Interviewer: The binder covers a patch of helices and loops where small hydrophobic side chains lie among charged ones. The target is a GIY-YIG catalytic domain-containing protein from Thermoactinomycetaceae.

Target sequence: MNINFDRIIPVEDVLHPGFAYWLRKHDLSHSISGLYFFYNDTGNLLYIGWSSDLTKRVRTHLKGNANTKRFIAEVAEVRLLFADSFDAFREQYPECCEGVDIEYYLIEKMSPKYNDARPRPKVHP

Starting minibinder: MTEAEVRERIERFRDENYGEALRDPQDMPDEEVREVYRKLRGMERFFESIDPSRFTEENKEIFRDHFRLVRILRKIYEGELERRA

Modelled complex:
């Protein structure tokens, strides 16, 4: 499965204390919604999440979540898929049509190491 | 030091220090920044003293991943101390 990510960001930039620094460096703005993906340094997918404010959520997930402490050392890279890119994603993967939750579809399809298994939404062709 | 003892030390450091160390140092008083820096640098030196080449693949990955994170965090805290100097 090939995803056209809007941003691919090394974890050290996400952990950097200057929030304005990371917005400027990666051409991000406040209140961008979409999906975030945590990858390890060999390209294996660790976690998928959704947020209405990606730039804040990624930092708070990595820095403040007690469960994240268990896998934070594995995270090498964060990738973002903006909600504005969802229509293009659905054109590329038509089975993820309108009414199918993209987050659930991707968790089922890609089996991230640390997400709970989720039933595939019942949206039939 | 045994492979098991190294892993236990890594896990103890994670459990005792990552919650504090992952916070932004610019929000900390000087004393706290120096203390976290000292702990990170000490753990970094511990990693540097260990040869993981004969560990299991799982424990090599754990060692590599935590060494990398500790080094990233140490550089962040070192930069903050330099900024404050």
């Amino acid at each position: 499965m090939n995803i056209n990510f809007d941003r691919i960001i090394p974890v050290e930039d996400v952990l950097h204390p200057g929030f304005a620094y990371w917005l400027r460096k990666h051409d991000l703005s406040h209140s961008i919604s979409g999906l975030y993906f945590f990858y390890n340094d060999t390209g294996n997918l660790l976690y998928i999440g959704w947020s209405s404010d990606l730039t804040k959520r990624v930092r708070t997930h990595l820095k403040g979540n007690a469960n994240t402490k268990r896998f934070i050392a594995e995270v090498a890279e964060v990738r973002l898929l903006f909600a504005d890119s969802f229509d293009a994603f659905r054109e590329q993967y038509p089975e993820c049509c309108e009414g199918v939750d993209i987050e659930y579809y991707l968790i089922e399809k890609m089996s991230p190491k640390y997400n709970d298994a989720r039933p595939r939404p019942k949206v039939h062709p | 030091m045994t492979e098991a003892e190294v892993r236990e030390r890594i896990e103890r450091f994670r459990d005792e220090n990552y919650g504090e160390a992952l916070r932004d140092p610019q929000d900390m008083p000087d004393e706290e920044v120096r203390e976290v820096y000292r702990k990170l640098r000490g753990m970094e030196r511990f990693f540097e003293s260990i040869d993981p080449s004969r560990f299991t693949e799982e424990n090599k990955e754990i060692f590599r991943d935590h060494f990398r994170l500790v080094r990233i965090l140490r550089k962040i805290y070192e930069g903050e101390l330099e900024r404050r100097a």

What kind of evidence do we have?

Designer: All structures and effects on binding here come from computational prediction, not from experiments.

Interviewer: The first trial is p.His66Phe, in the binder's third helix. The histidine rests against target Ala73.

Designer: It ranks far lower than the starting design. Phenylalanine still meets Ala73, but binder Leu69 loses target Ile72, so the larger ring may disturb neighbouring packing.

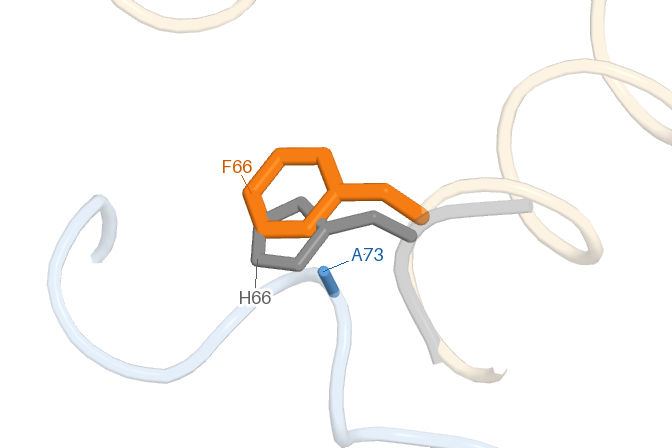
The p.His66Phe mutation beside target Ala73, with the old side chain gray, the new one orange and target residues blue. Dashes in these pictures mark polar contacts in a single prediction; the text counts only contacts that most of the models share.

Interviewer: What about p.Asp65Ser with p.Ile72His? The aspartate contacts target Ala73 and Glu74, its charge close to both Glu74 and Asp41. The isoleucine touches target Glu12.

Designer: The pair comes out far behind in the prediction. Serine removes the charge conflict and histidine adds target Leu15, but binder Gln26, Leu69 and Ile76 all lose packing. Either mutation could be responsible.

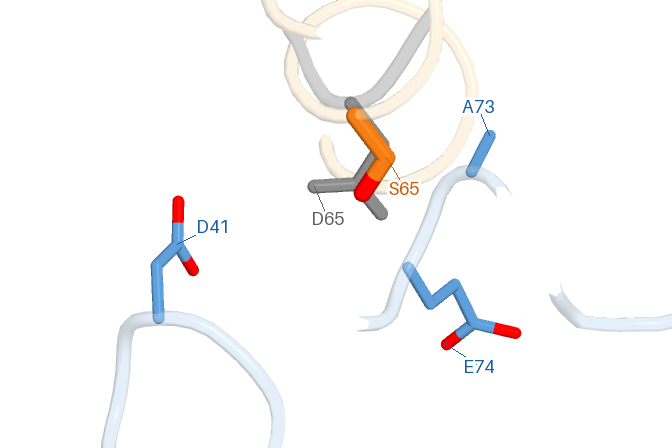
The p.Asp65Ser mutation with target Asp41, Ala73 and Glu74.

Interviewer: And p.Arg68Phe? This third-helix arginine hydrogen-bonds to the backbone of target Ala73 and Val75 and lies against Ala76.

Designer: That ranks far lower, with no reliable placement on the target. Phenylalanine's ring cannot donate those hydrogen bonds, which probably contributes.

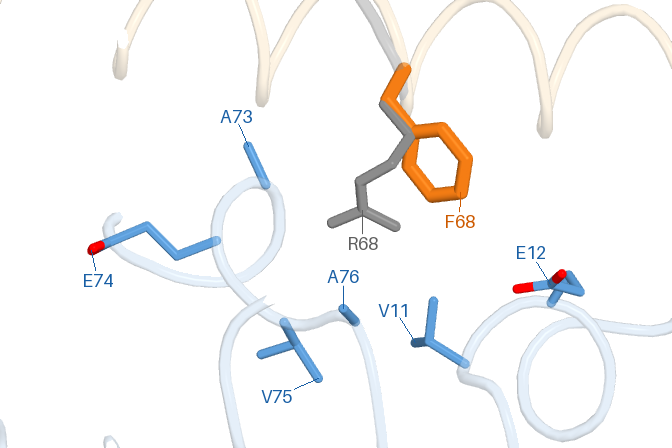
The p.Arg68Phe variant overlaid on the earlier pose, near target Ala73, Val75 and Ala76.

Interviewer: Take p.Arg68Leu with p.Arg14Lys, where the first-helix arginine grazes target Lys69.

Designer: The design falls far behind in the prediction, its position uncertain. Leucine also lacks a donor group, though the mutations cannot be separated.

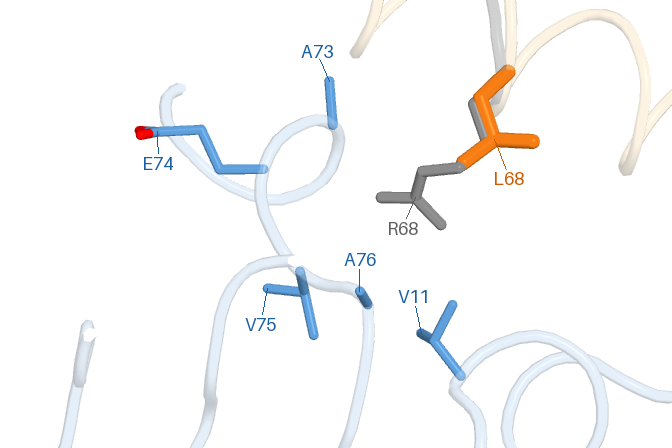
The p.Arg68Leu variant overlaid on the earlier pose, near target Ala73, Val75 and Ala76.

Interviewer: In the binder's loop, Gln26 leans on target Pro17. What does p.Gln26Asn do?

Designer: It ranks higher and becomes the running best. The shorter amide only brushes Pro17, and binder Leu22 stops packing against target Lys63, so the contacts don't explain the gain.

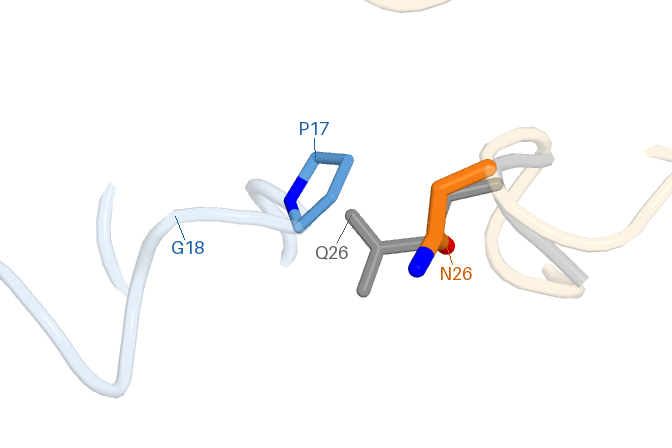
The p.Gln26Asn mutation beside target Pro17 and Gly18.

Interviewer: Next is p.Tyr18Asn with p.Arg68Thr. The first-helix tyrosine skims target Ile72, and the arginine now bonds to the backbone of target Ala73.

Designer: Together they rank far lower, and no dependable pose emerges. Threonine is probably too short to reach that backbone, but losing the tyrosine may matter too.

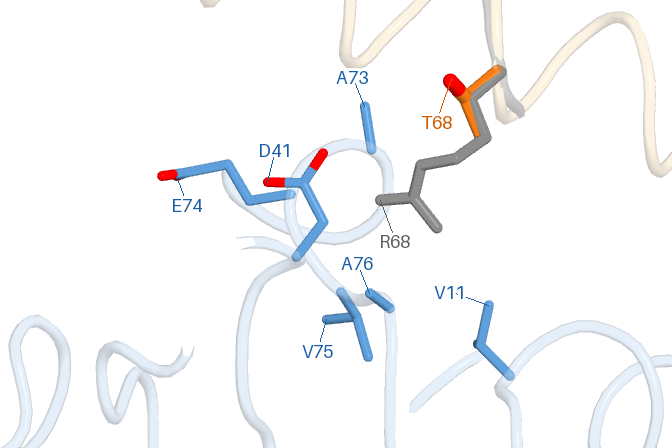
The p.Arg68Thr variant overlaid on the earlier pose, near target Asp41 and Ala73.

Interviewer: How does p.Asp65Glu fare, at the aspartate near target Asp41 and Glu74?

Designer: It comes out far behind in the prediction, without a trustworthy pose. The longer side chain may push its negative charge nearer those target acids.

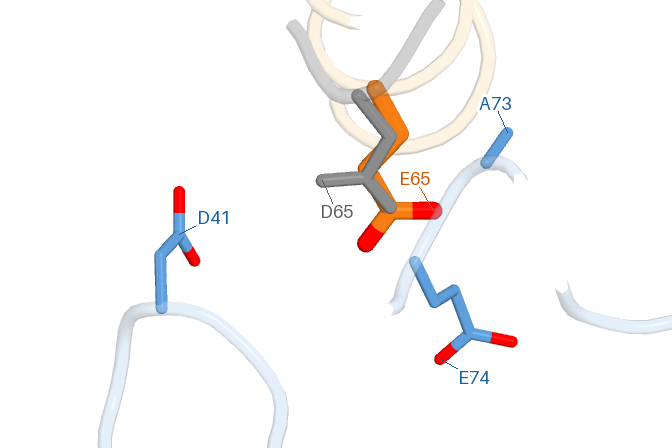
The p.Asp65Glu mutation with target Asp41, Ala73 and Glu74.

Interviewer: Then p.Asp65Asn at the same spot, with p.Gly19Asp in the first helix, where glycine scarcely touches target Lys69?

Designer: This ranks higher and is the new running best, keeping Asn26. Binder Asp19 forms a salt bridge with target Lys69, while Asn65 retains the packing without the repelling charge. Both plausibly help, although binder Glu61 now sits near the like-charged target Glu74.

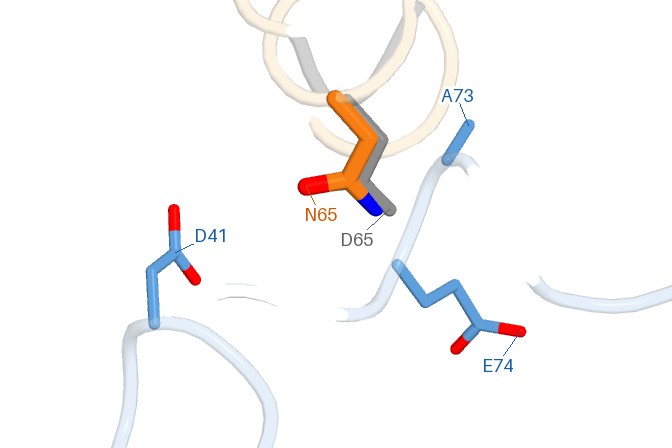
The p.Asp65Asn mutation with target Asp41, Ala73 and Glu74.

Interviewer: What about p.Glu61Lys at that glutamate, plus p.Ile76Val? The third-helix isoleucine covers target Leu15, His16 and Pro17.

Designer: They rank lower than the running best. Lysine finds no lasting partner, and valine keeps only Pro17. That lost packing may outweigh the gains, which include a salt bridge from binder Lys75 to target Glu12.

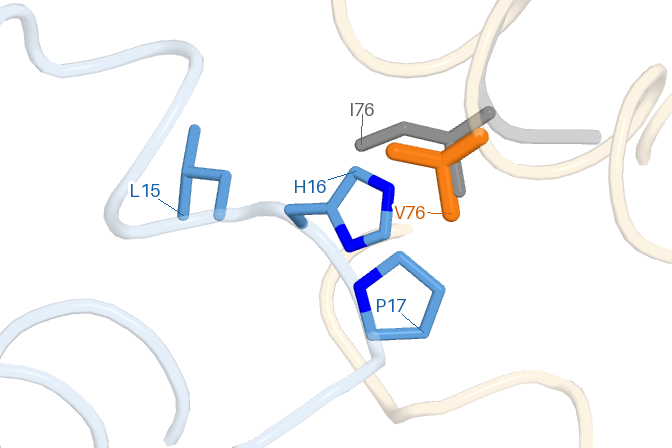
The p.Ile76Val mutation with target Leu15, His16 and Pro17.

Interviewer: Consider p.Tyr18Phe with p.Leu69Lys. The tyrosine grazes target Ile72, and the leucine sits against target Ile72 and Ala73.

Designer: The prediction puts this far behind and cannot place the binder with confidence. A charge on that hydrophobic patch is the likelier problem, though it isn't tested alone.

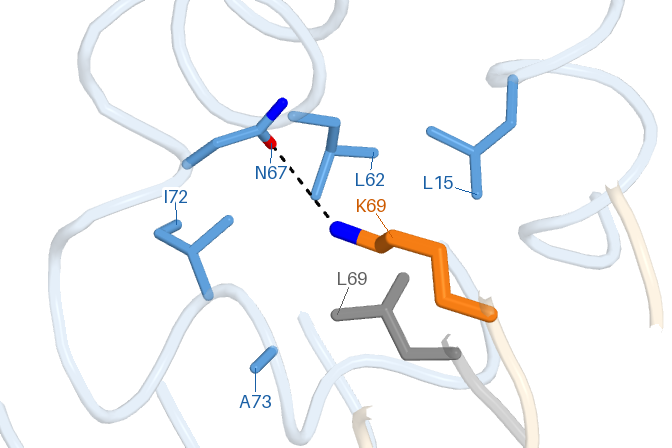
The p.Leu69Lys mutation near target Leu15, Ile72 and Ala73.

Interviewer: Back in the loop come p.Arg23Met and p.Asp24Lys. The arginine brushes target Lys63, and the aspartate forms salt bridges with target Arg59 and Lys63.

Designer: That combination ranks far lower. Methionine makes no steady contact, binder Leu22 loses its backbone hydrogen bond to Lys63, and the new lysine faces Arg59. Turning attraction into repulsion probably hurts.

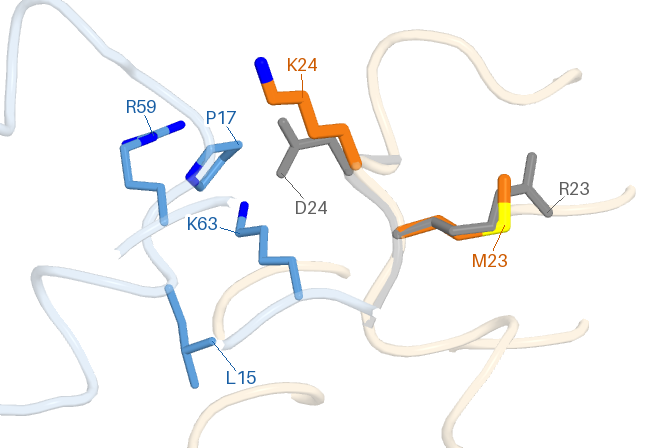
The p.Asp24Lys and p.Arg23Met mutations near target Arg59 and Lys63.

Interviewer: And p.Arg64Gln with p.Ile72Val, both in the third helix? The arginine pairs with target Asp41, and the isoleucine touches target Glu12.

Designer: They come out behind in the prediction. Valine still reaches Glu12, but glutamine holds nothing consistently, which points tentatively to the missing salt bridge.

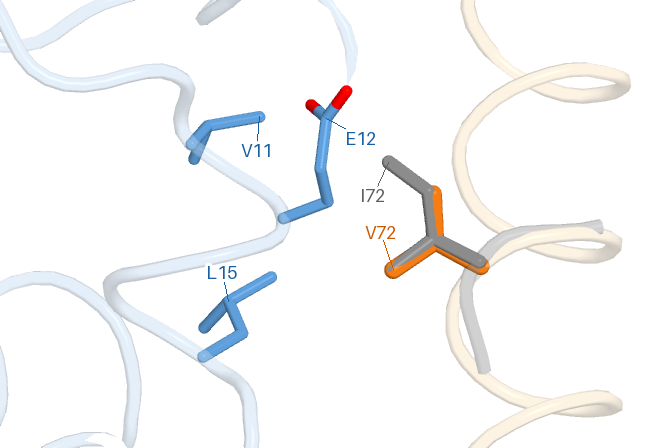
The p.Ile72Val mutation with target Val11, Glu12 and Leu15.

Interviewer: Suppose that isoleucine takes p.Ile72Leu, alongside p.Asp19Lys at the aspartate paired with target Lys69.

Designer: The result ranks lower. Leucine keeps Glu12 and binder Tyr18 settles against target Ile72, but the new lysine has no stable partner. Again, a lost charge pair is the suspect.

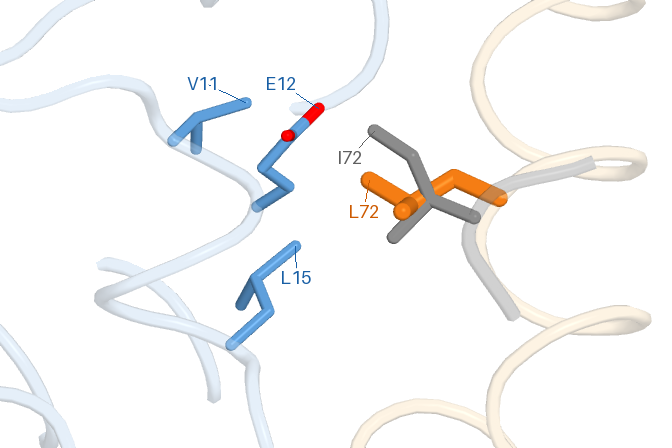
The p.Ile72Leu mutation with target Val11, Glu12 and Leu15.

Interviewer: What of p.Asp24Tyr with p.His66Val? The old residues meet target Arg59 and Lys63, and target Ala73, respectively.

Designer: This lands far behind in the prediction. Tyrosine bonds to the backbone of target Val14 and lies against His16, Pro17, Arg59 and Lys63, but the salt bridges are gone. Valine hardly reaches Ala73, and binder Leu69 loses target Ile72. The added packing apparently cannot compensate.

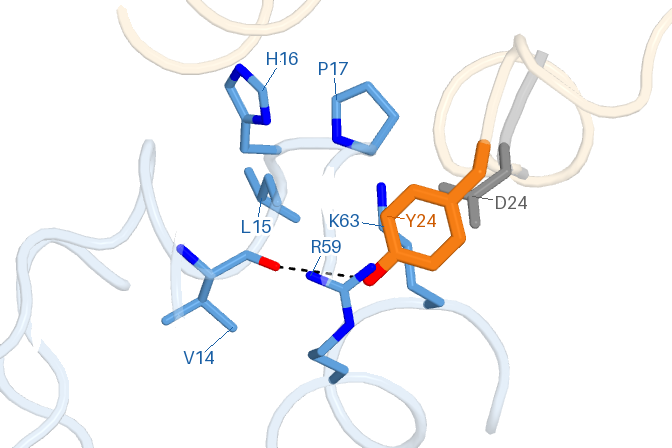
The p.Asp24Tyr mutation with target Val14, His16, Pro17, Arg59 and Lys63.

Interviewer: Now p.Arg64His and p.His66Met, at the residues touching target Asp41 and Ala73?

Designer: They rank far lower. The bridge to Asp41 disappears, and methionine only grazes Ala73. Binder Leu69 loses target Ile72, as with every replacement of His66, suggesting that histidine supports that packing.

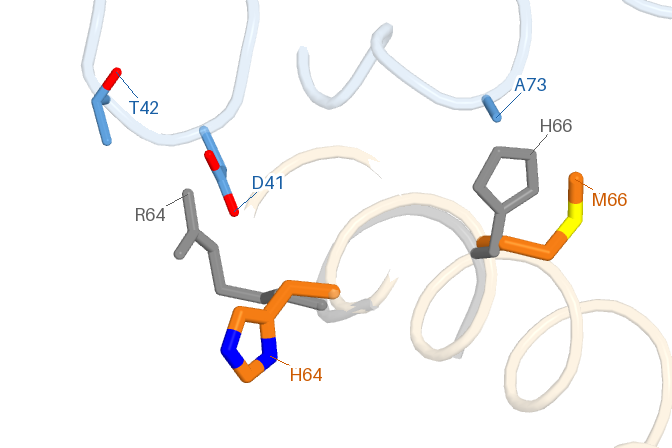
The p.Arg64His and p.His66Met mutations near target Asp41, Thr42 and Ala73.

Interviewer: How about p.Asp19Ser with p.Leu69Ile? The aspartate pairs with target Lys69, and the leucine covers target Ile72 and Ala73.

Designer: The prediction leaves them far behind. Serine hydrogen-bonds to Lys69, and isoleucine keeps the leucine's partners. The lost charge or earlier side-chain branching may matter, but the contacts hardly explain so large a drop.

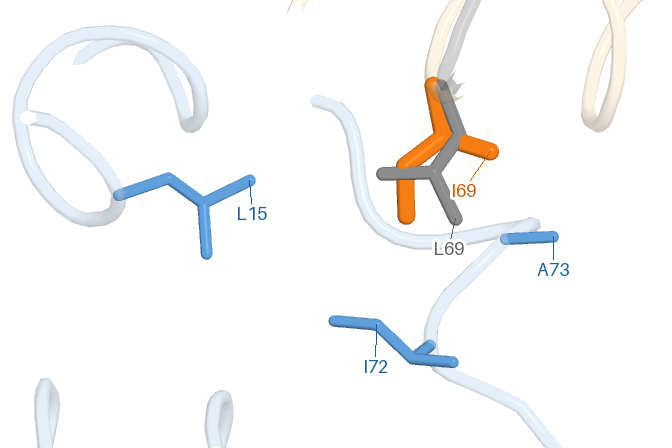
The p.Leu69Ile mutation with target Leu15, Ile72 and Ala73.

Interviewer: Take p.Asn65Tyr and p.Ile76Tyr. The asparagine rests on target Ala73 and Glu74, the isoleucine on target Leu15, His16 and Pro17.

Designer: That design ranks far lower and has no convincing pose. One or both rings may be too bulky.

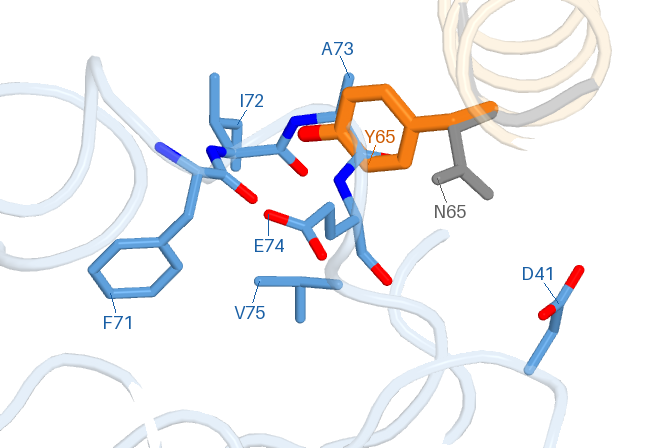
The p.Asn65Tyr variant overlaid on the earlier pose, near target Asp41, Ala73 and Glu74.

Interviewer: In the running best, binder Arg68 forms a salt bridge with target Asp41 and bonds to the backbone of Ala73. What does p.Arg68Gln do?

Designer: It comes out far behind in the prediction. Glutamine hydrogen-bonds to Asp41, but loses the charge pairing and the backbone bond, both probably valuable.

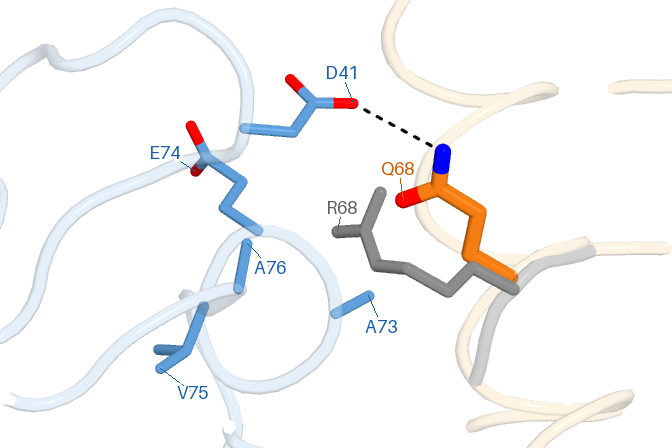
The p.Arg68Gln mutation near target Asp41 and Ala73.

Interviewer: And p.Arg68Gly, at that same arginine?

Designer: It ranks lower, though by less than glutamine. Glycine makes no steady target contact. Losing arginine's interactions fits every drop at this position, but doesn't explain why glycine costs less.

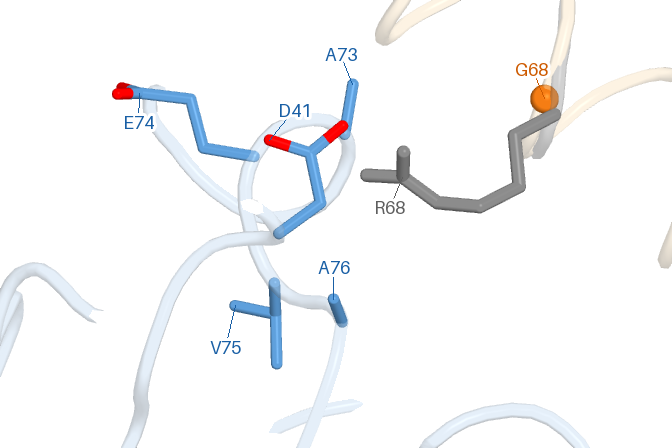
The p.Arg68Gly mutation near target Asp41 and Ala73.

Interviewer: Which design is best overall?

Designer: The one carrying p.Gly19Asp, p.Gln26Asn and p.Asp65Asn. It ranks far higher than the start, with a confidently predicted interface.

Final sequence: MTEAEVRERIERFRDENYDEALRDPNDMPDEEVREVYRKLRGMERFFESIDPSRFTEENKEIFRNHFRLVRILRKIYEGELERRA

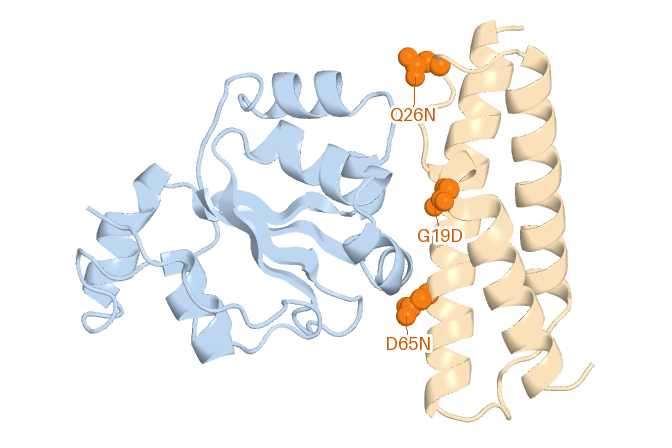
The final complex, with the target pale blue, the binder pale orange and side chains that differ from the start as orange spheres.

Interviewer: So what does this target want from a binder?

Designer: The predictions favor matched charges around close hydrophobic packing. Binder Asp19 faces target Lys69, binder Asp24 faces target Arg59 and Lys63, and binder Arg64 and Arg68 face target Asp41, with Arg68 also reaching the backbone of Ala73. Near the target's acids, neutral asparagine suits binder position 65, and the shorter amide is preferred at 26.

For packing, they favor binder His66 and Leu69 over target Ala73, with Leu69 also on target Ile72, binder Ile72 against target Glu12, and binder Ile76 across target Leu15, His16 and Pro17.

Single mutations argue against replacing binder Arg68, or putting phenylalanine at 66 or glutamate at 65. Paired mutations argue, less firmly, against reversing the binder's paired charges, placing a charge at its position 69, or resizing its Ile76.